The target is the addiction module toxin RelE from Bacilli.

Target sequence: MEVIPKKYFLRTAKKYKKKHYDLSKVNKVVSLIEKEDFNQLYTKHKLGVIHGTHPPLYHVHVDRAYNDDWLLFYFGDNNKIYLSALGNHNLIEHISKIFND

Starting nanobody, numbered sequentially along the chain: EVQLVESGGGLVQPGGSLRLSCAASGFISSDAYESWVRQAPGKGLEWVATIKLKNGNKYYVDSVKGRFTISRDNAKKSLYLQMNSLRAEDTAVYYCARSDSDDIIGVPLGPFDHRGQGTLVTVSS

All structures and binding effects described here come from computation, and none has been measured.

Step 1 makes the replacement G110L in the binder's CDR3, where G110 forms a backbone hydrogen bond to target K17. Basically, G110L pushes predicted binding sharply downward. The variant has no reliable placement on the target. Glycine allows backbone angles that leucine disfavors, so the loop may struggle to keep its starting arrangement beside K17. The starting design remains the running best.

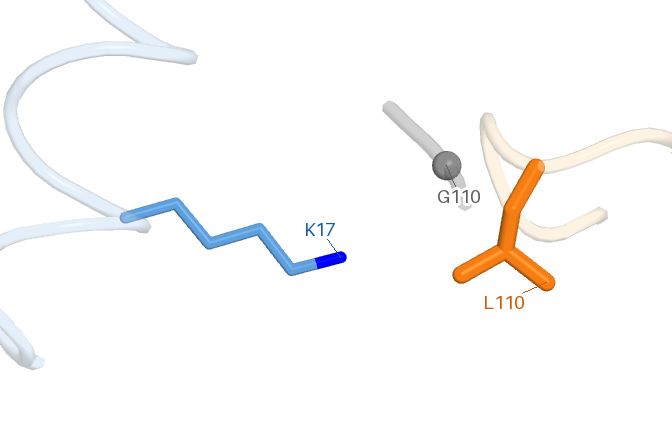
G110L is overlaid on the earlier pose beside target K17, with the old residue gray, the new one orange and the target blue. The close-ups each come from a single predicted structure, whose polar contacts are dashed; the discussion ignores those that don't recur across predictions.

Step 2 combines L109F and P111K in CDR3. L109 rests against A13, K14 and K17 on a target helix, while P111 has no lasting contact. Here's the takeaway for this pair: predicted binding deteriorates severely. No dependable complex emerges. A rigid phenyl ring may fit the helix surface less well than leucine, or losing proline may loosen the loop. Both replacements are dropped.

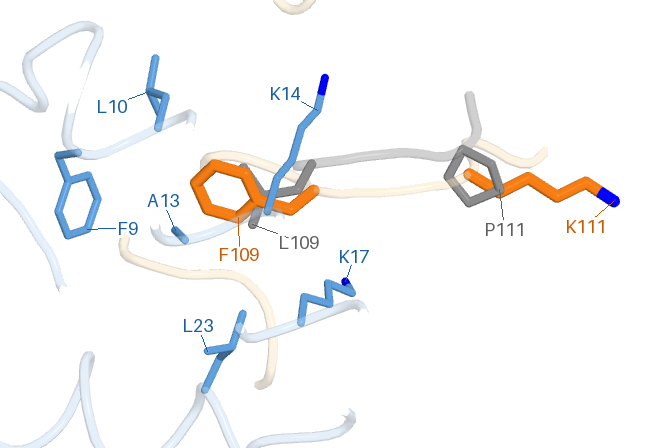
L109F and P111K are shown with target F9, L10, A13, K14, K17 and L23.

Step 3 pairs V107Y with L109W. In the running best, V107 touches target L10, and L109 lies along the same helix at A13, K14 and K17. With these replacements, the binder is expected to bind the target far less avidly. Its position becomes uncertain, and neither is kept. Two large aromatics may crowd a surface that accommodates smaller aliphatic side chains, although either could be responsible alone.

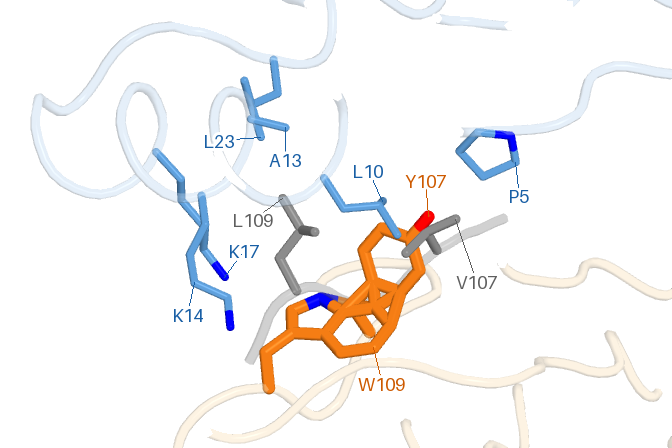
V107Y and L109W are overlaid on the earlier pose with target P5, L10, A13, K14, K17 and L23.

Step 4 introduces I104P and G110P in CDR3. I104 makes hydrophobic contact with target F9 and V26, and G110 has its backbone bond to target K17. Judged against the running best, the variant's modelled hold on the target is much looser. New contacts cannot be assigned. Proline restricts the backbone and removes its amide hydrogen, so two of them plausibly distort the loop. The pair is discarded.

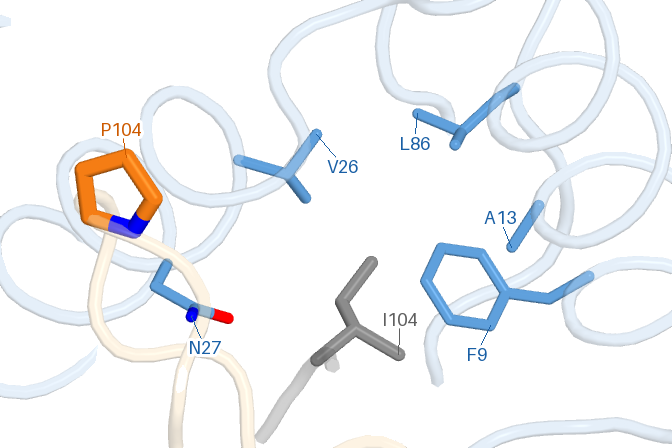
I104P is overlaid on the earlier pose with target F9, A13, V26, N27 and L86.

Step 5 tries I104L alone, at the same contact with target F9 and V26. The sequence containing I104L is predicted to bind the target much more loosely. It finds no well-defined binding mode and is set aside. Leucine matches isoleucine in size and hydrophobic character but branches one carbon farther out, which suggests that side-chain shape or backbone preference matters here.

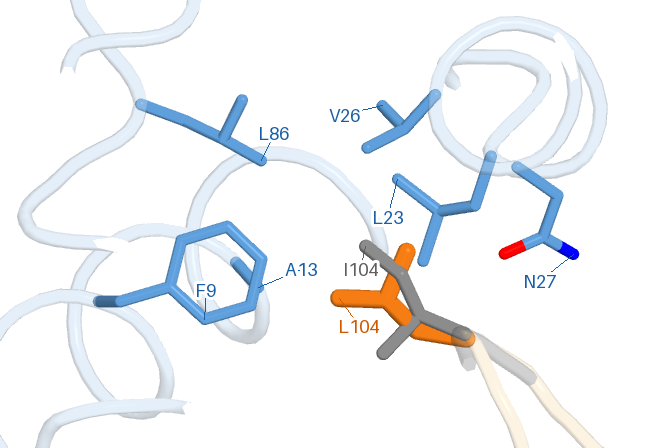
I104L is shown with target F9, A13, L23, V26, N27 and L86.

Step 6 makes D103Y and G110D. Both original residues engage target K17, D103 through packing and a salt bridge, G110 through a backbone hydrogen bond. Against the target, the variant performs far worse than the running best in the calculation. Its geometry is unresolved. Tyrosine cannot preserve the salt bridge, and an aspartate at 110 apparently does not compensate. Neither carries forward.

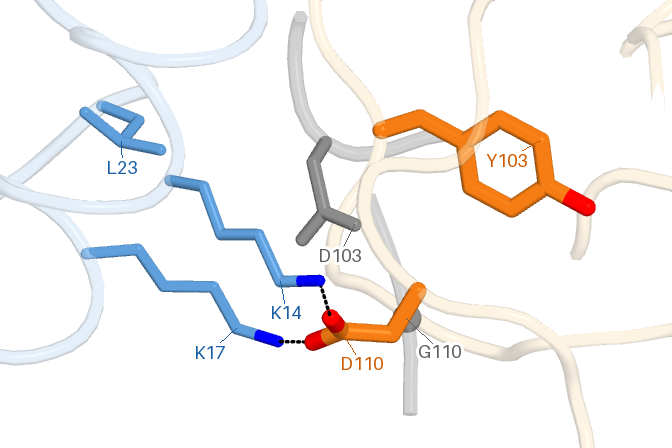
D103Y and G110D are shown with target K14, K17 and L23.

Step 7 takes P111K on its own, replacing a CDR3 proline with no persistent target contact. Basically, P111K pushes predicted binding downward, though less than it does together with L109F. The binder cannot be placed with confidence, and the replacement is dropped. No lost contact at 111 explains this, but proline may help shape the loop.

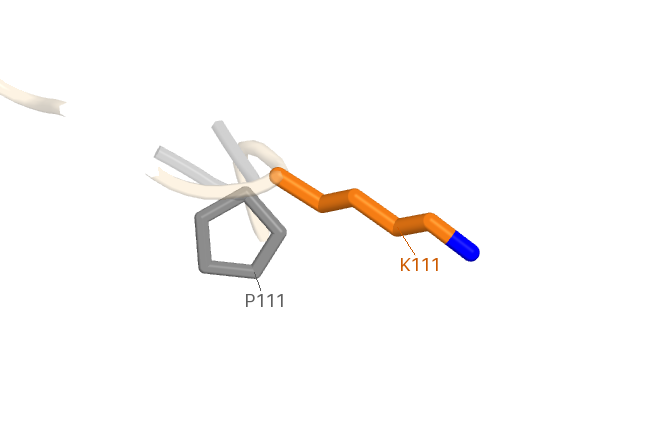
P111K is shown with no target residue near enough to draw.

Step 8 moves to CDR1 with S29F. S29 does not consistently touch the target. Here's the takeaway for S29F: computed binding deteriorates greatly. There is no trustworthy bound structure, and the contacts offer no explanation. The starting design is still the running best.

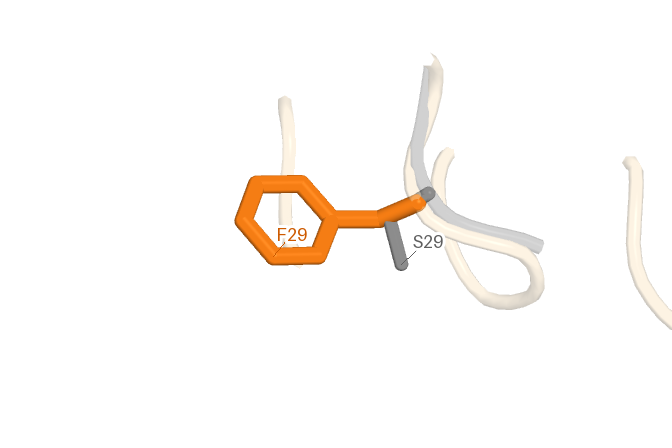
S29F is overlaid on the earlier pose, with no target residue in drawing range.

Step 9 combines P108F and G110L in CDR3. P108 has no stable target contact, and G110 makes the backbone bond to target K17. With these replacements, the binder is predicted to bind the target far more avidly, and the variant becomes the running best.

F108 now nestles against target P5, F9 and L10, while L110 has no lasting contact. The whole binder shifts. In CDR2, N57 gains a hydrogen bond to target E34, and K58 pairs its backbone with those of target M1 and V3. In the framework, L45 loses its backbone bond to target K14, and W47 and V61 leave target L10. Since G110L alone does badly in step 1, P108F makes the difference between those two variants, probably because its ring covers a hydrophobic patch that proline does not engage. Whether L110 helps the new pose or is merely tolerated remains open.

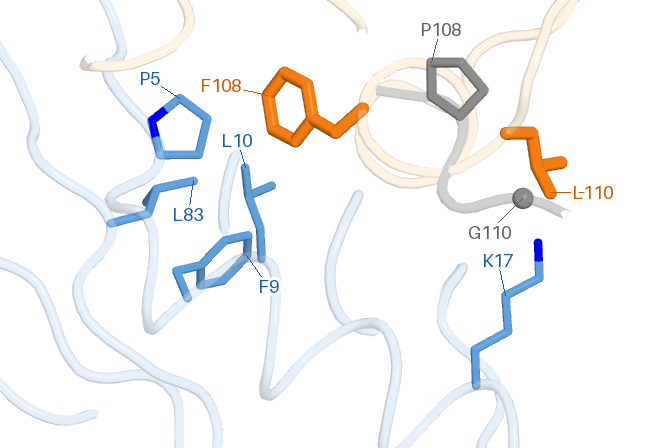
P108F and G110L are shown with target P5, F9, L10, K17 and L83.

Step 10 applies D102R and I104F to the new running best. In this pose, D102 only grazes target N27, and I104 makes a backbone hydrogen bond to it. Judged against the running best, the variant's predicted hold is far looser. No clear interface remains to inspect, and the pair is rejected. The charge reversal, the larger ring or both may disturb how this stretch of CDR3 approaches N27.

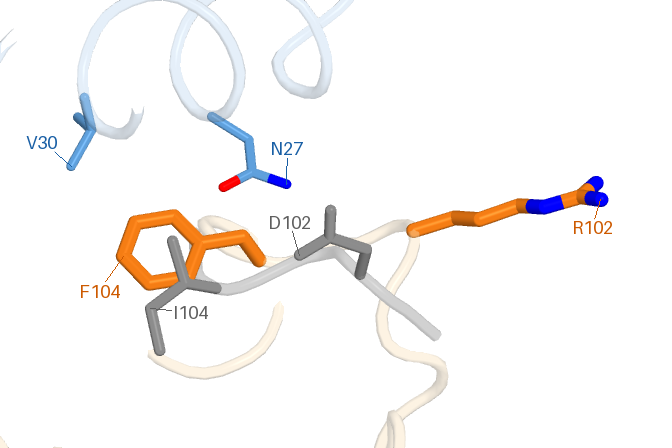
D102R and I104F are shown with target N27 and V30.

Step 11 joins N57E in CDR2 with D103P in CDR3. N57 hydrogen-bonds to target E34, and D103 to target N27. The sequence containing both is expected to bind much more loosely. It has no settled placement and is not kept. Glutamate would bring a negative charge toward E34 while removing a hydrogen-bond donor, and proline lacks aspartate's polar side chain. Either could account for the loss.

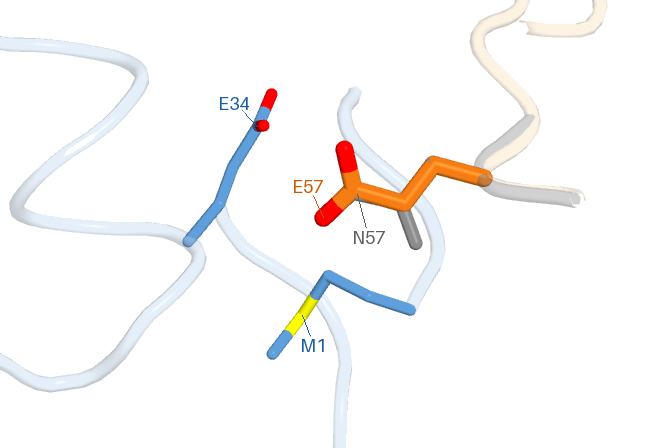
N57E is overlaid on the earlier pose with target M1 and E34.

Step 12 makes D102E and D103T, where D102 brushes target N27 and D103 hydrogen-bonds to it. Against the target, the variant is computed to perform far worse than the running best. Its contacts are uncertain, and both aspartates stay. Glutamate keeps the charge and threonine can still hydrogen-bond, so the segment may depend on exact reach and shape, or on the charge at 103.

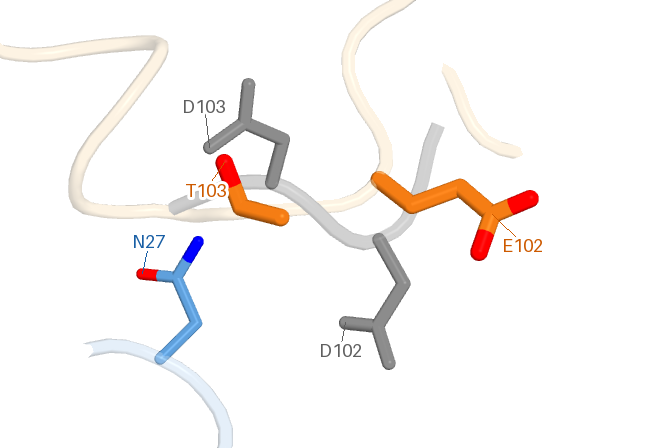
D102E and D103T are shown with target N27.

Step 13 tries I28T in CDR1, where I28 has no regular contact with the target. Basically, I28T pushes predicted binding upward, and it joins P108F and G110L in the running best. T28 makes no steady contact either, so the interface does not explain the gain. A smaller, more polar residue may suit the binder's own loop.

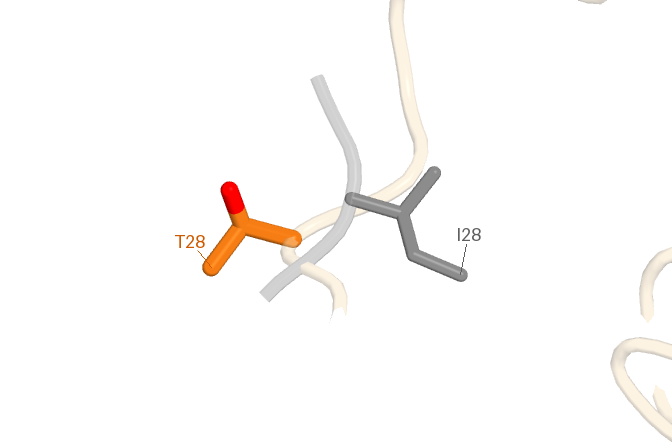
I28T is shown with no target residue close enough to include.

Step 14 makes D100L, at a CDR3 position without a stable target partner. Here's the takeaway for D100L: modelled binding deteriorates steeply. The complex is no longer well defined, so D100 stays. Target contacts do not account for this. The aspartate might support the conformation of CDR3 through polar interactions that leucine cannot make.

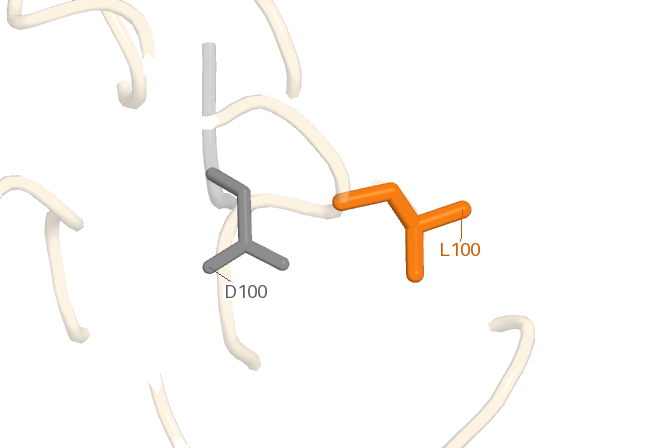
D100L is overlaid on the earlier pose, with no target residue near enough to draw.

Step 15 combines S29F in CDR1 with S99T in CDR3. Neither serine keeps contact with the target. With these replacements, the binder is expected to bind about as before, and the running best is unchanged. Neither new residue engages the target consistently. The contrast with step 8 suggests that the cost of S29F depends on context, whether that is the replacements already adopted or the accompanying S99T.

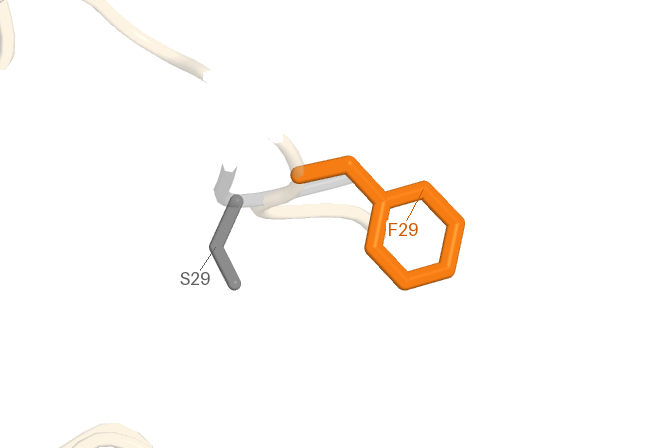
S29F is shown with no target residue in drawing range.

Step 16 makes Y59P in CDR2. Y59 lies against target V3 and E34 and hydrogen-bonds to E34. Judged against the running best, the Y59P variant's computed hold is much looser. It has no credible bound arrangement and is discarded. Proline removes both ring and hydroxyl, and it may also bend the binder strand that pairs with the target's N-terminal segment.

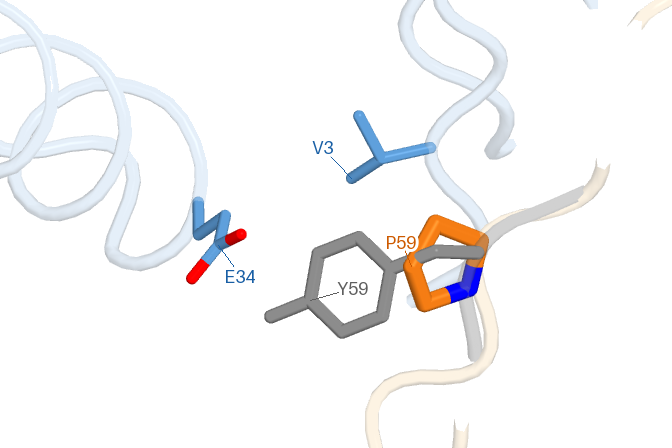
Y59P is overlaid on the earlier pose with target V3 and E34.

Step 17 tries D31N in CDR1, where D31 has no sustained target contact. The sequence containing D31N is predicted to bind with essentially unchanged tightness, and it is not carried forward. N31 also lacks a steady partner, suggesting that the charge here matters little to the interface.

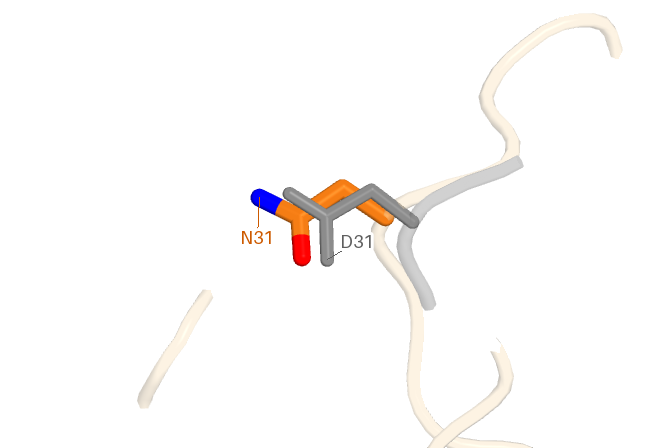
D31N is shown with no target residue close enough to draw.

Step 18 makes K58Y in CDR2. K58 forms backbone-to-backbone hydrogen bonds with target M1 and V3. Against the target, the K58Y variant is predicted to perform far worse than the running best. No reliable pose results, and K58 stays. Tyrosine could in principle make the same bonds, so these contacts alone do not explain the loss. Its bulk or the missing positive charge may upset the pairing.

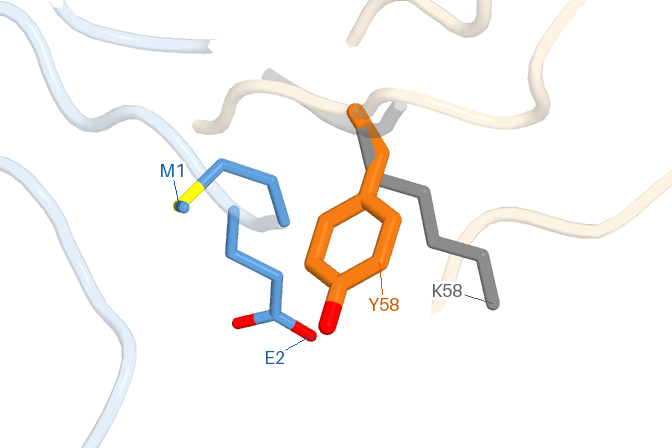
K58Y is overlaid on the earlier pose with target M1 and E2.

The overall best is the design from step 13, carrying I28T, P108F and G110L. It is predicted to bind far better than the start, with a confidently modelled interface.

Final sequence: EVQLVESGGGLVQPGGSLRLSCAASGFTSSDAYESWVRQAPGKGLEWVATIKLKNGNKYYVDSVKGRFTISRDNAKKSLYLQMNSLRAEDTAVYYCARSDSDDIIGVFLLPFDHRGQGTLVTVSS

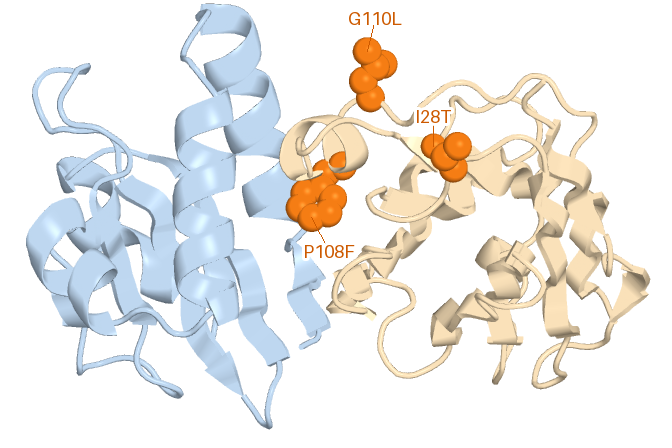
The whole final complex is shown with the target pale blue, the binder pale orange and the side chains that differ from the start as orange spheres.

The predictions favor a binder whose CDR3 covers the target's hydrophobic surface. That means an aromatic F108 against target P5, F9 and L10, here in company with L110. It is flanked by aliphatic I105 on target F9, L23 and V26, and aliphatic L109 on target A13 and K14. Target N27 provides a polar anchor, hydrogen-bonding with binder D103 and making backbone bonds with binder I104 and I105.

They also favor backbone pairing along the target's N-terminal segment, with binder K58 meeting target M1 and V3 and binder Y60 meeting V3. Beside it, the neutral hydrogen-bonding side chains of binder N57 and Y59 suit target E34. In the framework, W47 covers target P5, acidic D62 forms a salt bridge with target K6, and K65 rests on target I4 and Y82, though close to the like charge of K6. No step tests these framework residues or I105.

The predictions argue against proline at binder position 59, tyrosine at 58 and leucine at 100, and in the starting pose even leucine at 104 or lysine at 111. Variants with an acid at 57, aromatics at 107 or 109, or replacements at 102 and 103 also fare poorly, although that evidence comes only from paired changes. Residues with no direct target contact deserve care too, since the predictions favor threonine at 28 and keeping aspartate at 100.